Q: Which surface of the target, a Bacillota nitrilase/cyanide hydratase and apolipoprotein N-acyltransferase, does this nanobody cover?

The target sequence: MRLGAAQMFITNSVATNTSTILRTAEEARLKGVDLLVFPEMCLTGYDKKTLGQPGIEEELGRALELIGSQVEKLKIGLIIGRAEFKDRKMYNAASVILPDGVKYTYYKIHLTAAEEKFFTPGTQPLSFTYNGHRFGVIICRDQNYPELARSSCPEGTSALFILSAHYYNPAEARWKLTKNRALPIARAVENHCYVLLANAVGSHIGLISLGNSLIADPEGALVALADEASETLITCDIPGEHPQLAPGDERAV

The starting nanobody: EVQLVESGGGLVQPGGSLRLSCAASGFTFSKYPLSWVRQAPGKGLEWIGRILKLGNTFYNPSLESLVTISRDNSKNTLYLQMNSLRAEDTATYYCARLAEYVQQNRDFGFDYWGQGTTVTVSS

A: It covers a helix, neighbouring strands and loops, and the C-terminal tail. All structures and binding changes here are computed predictions, not experimental observations. Numbering runs sequentially along each chain, without an antibody scheme.

CDR2 gathers around target Glu72 on the helix and target Asp100 in a loop, while Lys31 in CDR1 forms a salt bridge with target Glu65. CDR3 lies along the target strand from Lys103 to Thr105 and, with the framework, meets the tail.

Q: What happens when the binder has Tyr101 to Ile and Phe108 to His, both in CDR3?

A: Predicted binding is about the same, so the start remains the running best. Ile101 keeps the tyrosine's contacts with target Lys103 and Tyr104 but loses Ser95 and Thr105. His108 only grazes the tail, where phenylalanine packed against both strand and tail. The pose shifts, and the contacts don't explain why these losses cost so little.

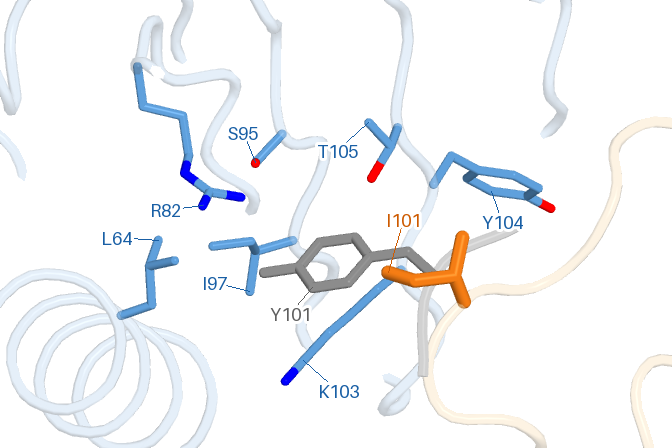
Tyr101 to Ile near target Lys103 and Tyr104, with the old side chain gray, the new one orange and target residues blue. In every panel, a dashed line is a polar contact in that particular model; only those that persist from model to model count as bonds in the text.

Q: What about Tyr101 to Glu with Asn105 to Glu?

A: This is a far poorer predicted binder, and it is dropped. Tyr101 lay against the target's strands and Asn105 against target Ser127, but the new design cannot be placed reliably. Burying charge where a ring sat may be costly, though neither mutation is isolated.

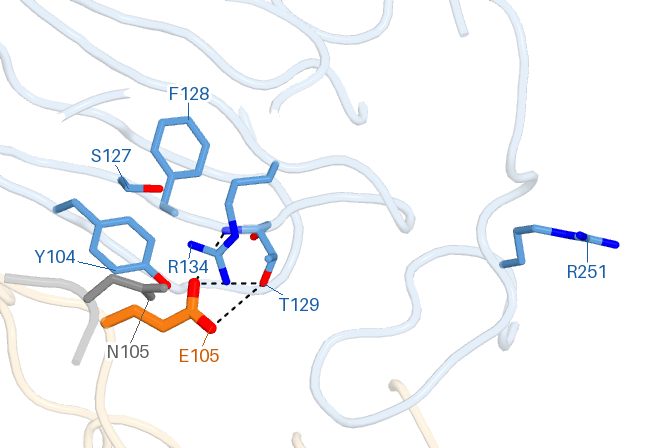
Asn105 to Glu near target Ser127 and Phe128.

Q: And Arg50 to Lys with Leu52 to His, in CDR2?

A: The pair is expected to reduce affinity sharply and is not kept. Arg50 hydrogen-bonded to the backbone of target Asp100, and Leu52 nestled against target Glu72, Asp100 and Gly101. The new contacts are uncertain. Lysine may miss arginine's bonding geometry, and polar histidine may fit the leucine's niche badly.

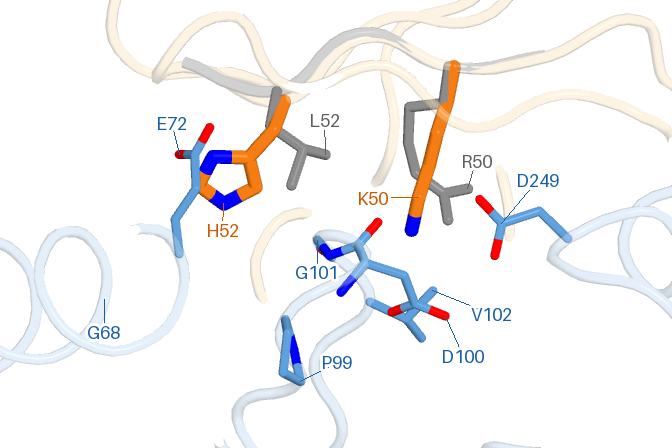
Arg50 to Lys and Leu52 to His, overlaid on the earlier pose near target Glu72 and Asp100.

Q: How do Leu54 to Lys and Gly109 to Ser fare?

A: The modelled interaction gets weaker, so the start stands. Leu54 rested on target Ser69, Glu72 and Lys73, while Gly109 in CDR3 brushed the tail. No dependable pose emerges, but a lysine beside target Lys73 could be repelled.

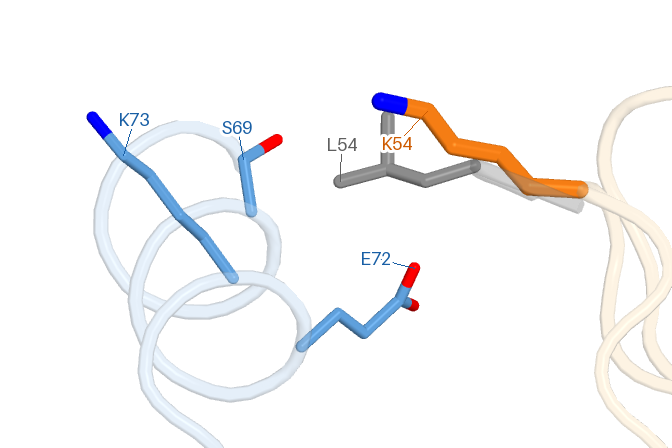
Leu54 to Lys beside target Ser69, Glu72 and Lys73.

Q: What comes of Leu98 to Asp and Val102 to Gln, in CDR3?

A: Expected affinity is essentially unchanged, and neither is adopted. Asp98 loses the leucine's faint touch on target Gly101 and Val102. Binder Gln102, like the valine it replaces, contacts target Tyr104 and pairs with the backbone of target Lys103 and Thr105. Those bonds use main-chain atoms, which may explain the tolerance.

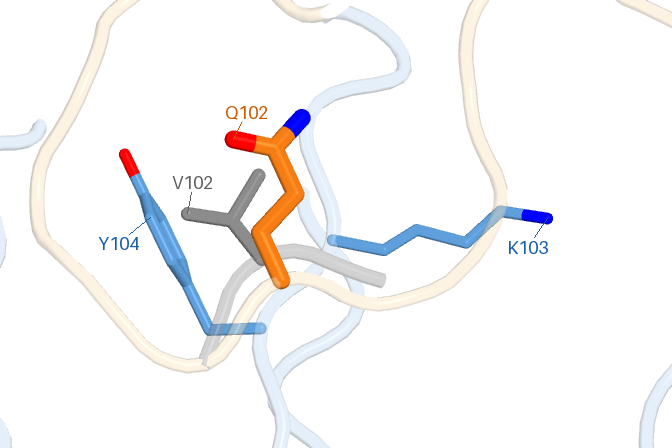
Binder Val102 to Gln beside target Lys103 and Tyr104.

Q: What about Asn56 to Ser, Glu100 to Gln and Tyr101 to Phe?

A: Together they are predicted to boost binding, and this design becomes the running best. In CDR2, Ser56 hydrogen-bonds to the side chain of target Glu72, where asparagine's side chain reached its backbone. Gln100, like the glutamate, only skims target Lys103. Phe101 keeps the ring's contacts and adds target Ile97, a greasy neighbour that plausibly suits a ring without a hydroxyl. No single mutation can take the credit.

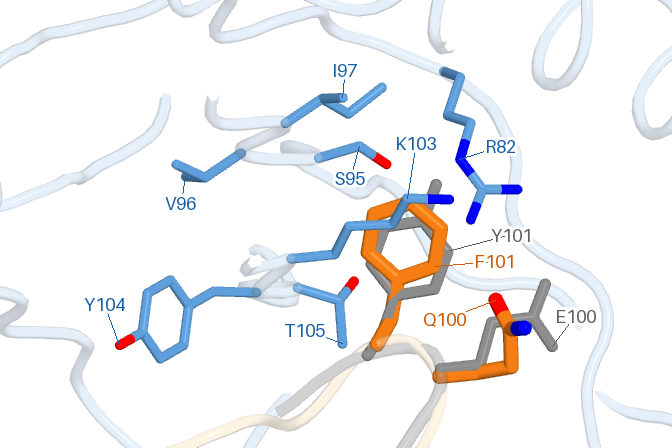
Tyr101 to Phe and Glu100 to Gln near target Ile97 and Lys103.

Q: How about Gly55 to Ser, Ser56 to Tyr and Phe108 to Asn?

A: This is expected to be a much weaker binder and is set aside. Gly55 and Ser56 both hydrogen-bonded to target Glu72, and Phe108 lay on target Asp249 and Ala252. Without a trustworthy pose, crowding by tyrosine and lost tail packing are only possibilities.

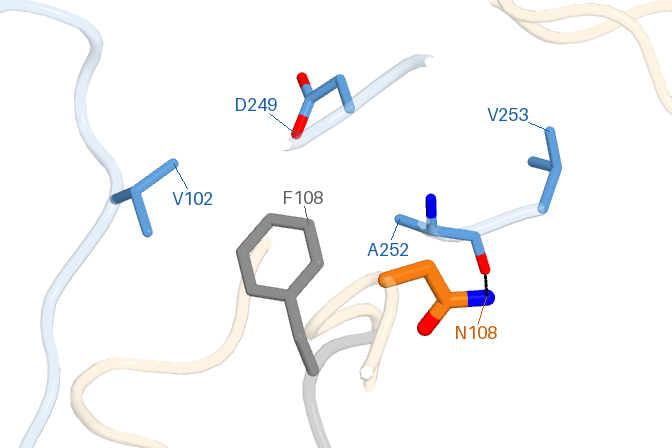
Phe108 to Asn near target Asp249 and Ala252.

Q: And Lys31 to Asn, Arg50 to Tyr and Gly55 to Leu?

A: They are predicted to diminish binding greatly, so none carries forward. The original residues held target Glu65, Asp100 and Glu72 respectively, and where their replacements sit is unclear. Asparagine cannot form the salt bridge, and tyrosine may not reproduce arginine's hydrogen bond.

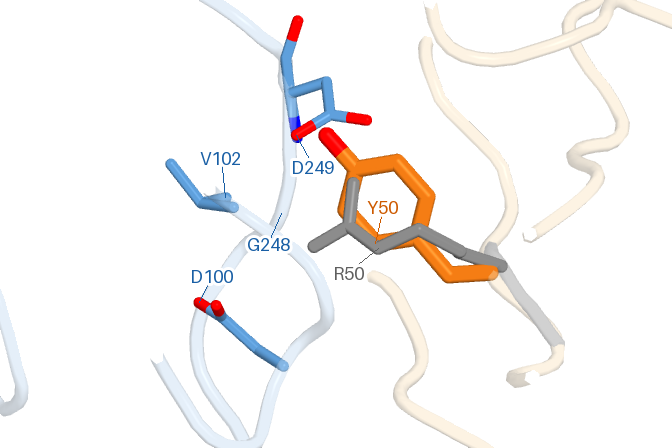
Arg50 to Tyr, overlaid on the earlier pose near target Asp100 and Asp249.

Q: What do Leu52 to Phe and Leu54 to Pro do?

A: The modelled interaction gets far weaker, and both leucines stay. They flanked target Glu72, with Leu54 bonding to it through the backbone. The new arrangement is unresolved, but proline has no backbone NH to donate, and phenylalanine may be too bulky.

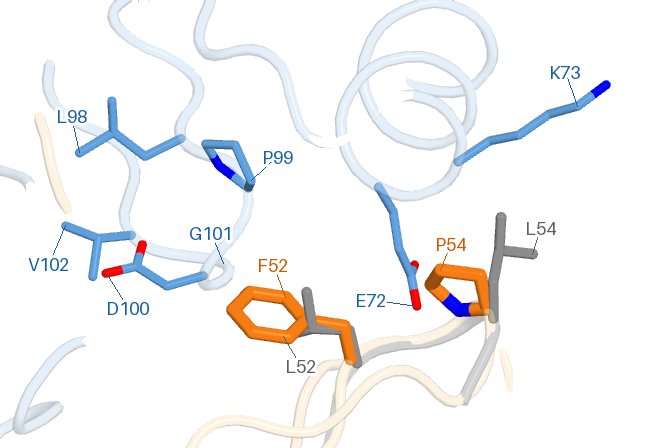
Leu52 to Phe and Leu54 to Pro, overlaid on the earlier pose near target Glu72 and Asp100.

Q: What about Gly55 to Leu with Gln103 to Tyr?

A: Predicted binding holds about level, leaving the running best in place. Leu55 keeps the backbone bond to target Glu72, so glycine seems dispensable there. In CDR3, Tyr103 retains contact with target Tyr107, adds Thr105 and Gln124, and bonds to the target backbone at Thr123 and Gln124. Binder Asn105 loses a hydrogen bond to target Tyr104, perhaps offsetting those additions.

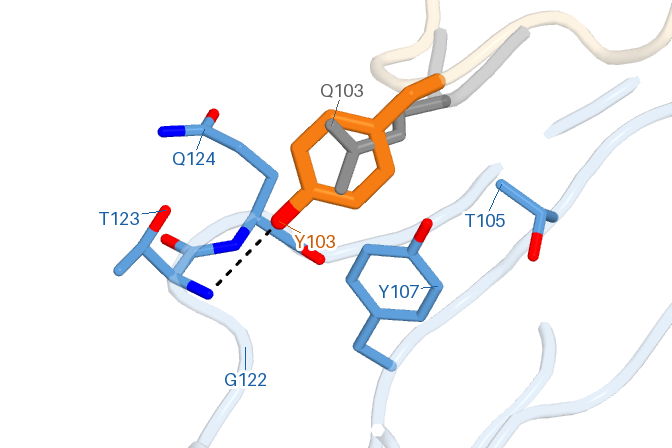
Gln103 to Tyr near target Tyr107, Thr123 and Gln124.

Q: And Arg50 to Tyr, Val102 to Tyr and Phe110 to Trp?

A: A far poorer predicted binder results, and it is discarded. Arg50 held target Asp100, binder Val102 paired with the strand, and Phe110 in CDR3 touched target Val253. Three large rings may be hard to accommodate, though no reliable structure shows this.

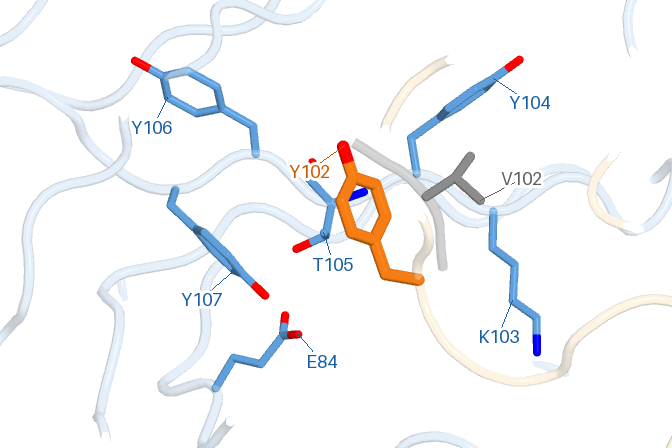
Binder Val102 to Tyr, overlaid on the earlier pose near target Tyr104 and Thr105.

Q: How do Gly55 to His, Phe58 to Glu and Phe110 to Lys fare?

A: They are expected to reduce affinity steeply and are left behind. Gly55 bonded to target Glu72, Phe58 in CDR2 covered target Pro99 and Asp100, and Phe110 met the tail. The new pose is uncertain, but two packing rings become charges, and Glu58 could repel target Asp100.

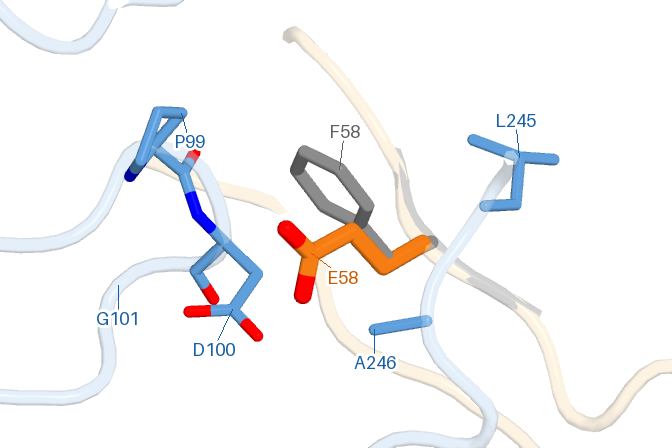
Phe58 to Glu, overlaid on the earlier pose near target Pro99 and Asp100.

Q: What about Leu52 to Met with Leu98 to Tyr?

A: This pair is predicted to diminish binding severely, so the running best is unchanged. Both binder leucines lay by target Gly101, Leu52 closely and Leu98 only marginally. Their replacements cannot be located with confidence, though a longer chain and a large ring might crowd that spot.

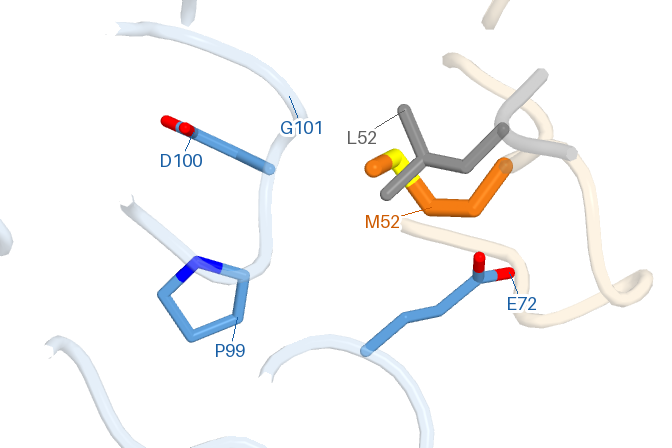
Leu52 to Met near target Glu72, Asp100 and Gly101.

Q: And Val102 to Gln with Asn105 to Pro?

A: The modelled interaction gets much stronger, making this the running best. Gln102 preserves the backbone pairing, though not valine's packing against target Tyr104. Pro105 trades asparagine's hydrogen bond to that tyrosine for packing against it and target Phe128, while binder Phe110 leaves target Val253. Proline's ring suits aromatic faces and may stiffen CDR3. Since Gln102 made little difference alongside Asp98, proline is a plausible contributor, but it is never tested alone.

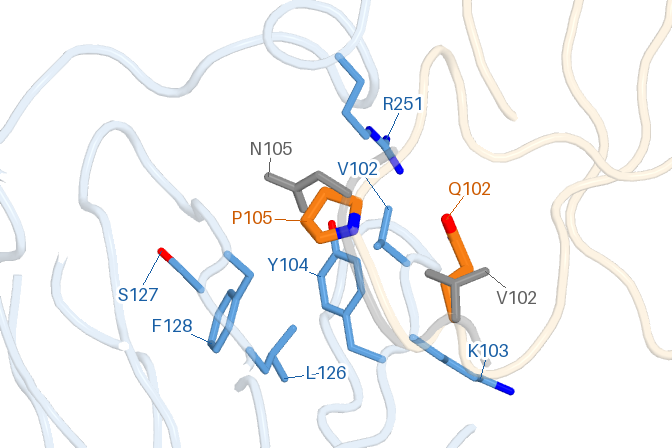
Asn105 to Pro and binder Val102 to Gln near target Tyr104 and Phe128.

Q: What do Lys53 to Gln and Asp107 to Glu do?

A: They are expected to enhance affinity, and both are kept. In CDR2, Lys53 hydrogen-bonded to target Ser69 and the Glu65 backbone, whereas Gln53 merely brushes target Glu72 and Lys103. In CDR3, Asp107 grazed the tail, and Glu107 sits near the like charge of target Asp249. These contacts don't account for the gain.

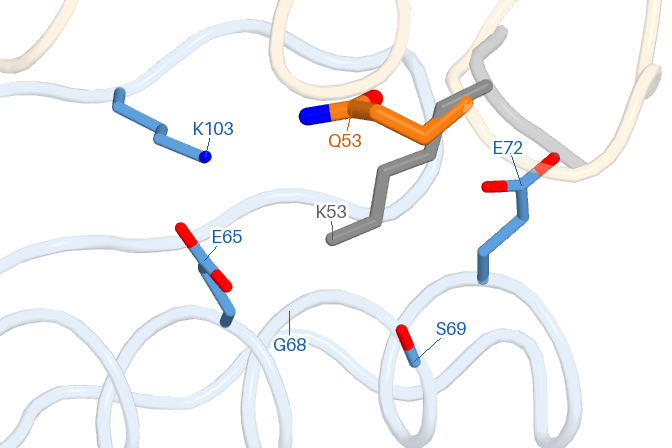
Lys53 to Gln near target Glu65, Ser69 and Glu72.

Q: Which design is best overall?

A: That one, a far better predicted binder than the start, with a confidently modelled interface. It carries Lys53 to Gln, Asn56 to Ser, Glu100 to Gln, Tyr101 to Phe, Val102 to Gln, Asn105 to Pro and Asp107 to Glu.

Its sequence: EVQLVESGGGLVQPGGSLRLSCAASGFTFSKYPLSWVRQAPGKGLEWIGRILQLGSTFYNPSLESLVTISRDNSKNTLYLQMNSLRAEDTATYYCARLAQFQQQPREFGFDYWGQGTTVTVSS

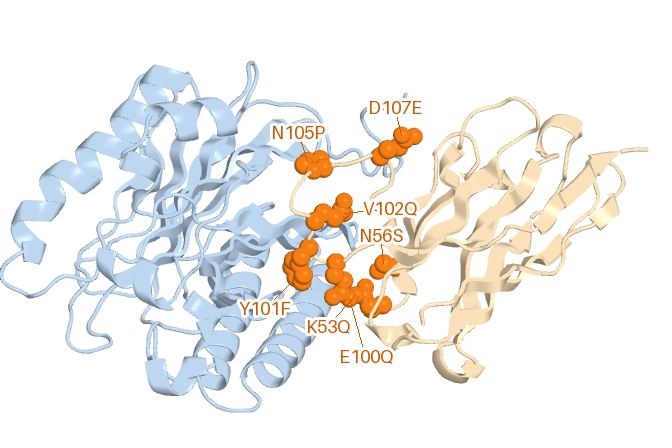
The final complex, with the target pale blue, the binder pale orange and side chains that differ from the start as orange spheres.

Q: What does this target want from a binder?

A: The predictions favor two anchors. In CDR2, binder positions 54 to 56 offer backbone hydrogen bonds to target Glu72, supported by a small hydroxyl side chain at 56 and leucines at 52 and 54. Arg50 and aromatic Phe58 hold the target's Asp100 loop, and nearby Lys31 supplies a positive charge for target Glu65.

In CDR3, they favor a nonpolar ring at 101 against target Ile97, backbone pairing at 102 with valine or glutamine, and proline at 105 against target Tyr104 and Phe128.

They argue against replacing Arg50 or Leu52, putting proline at 54, or swapping the anchors' hydrophobic side chains for charges, although each warning comes from combined mutations. Extra contacts, like those of Tyr103, do not guarantee stronger predicted binding.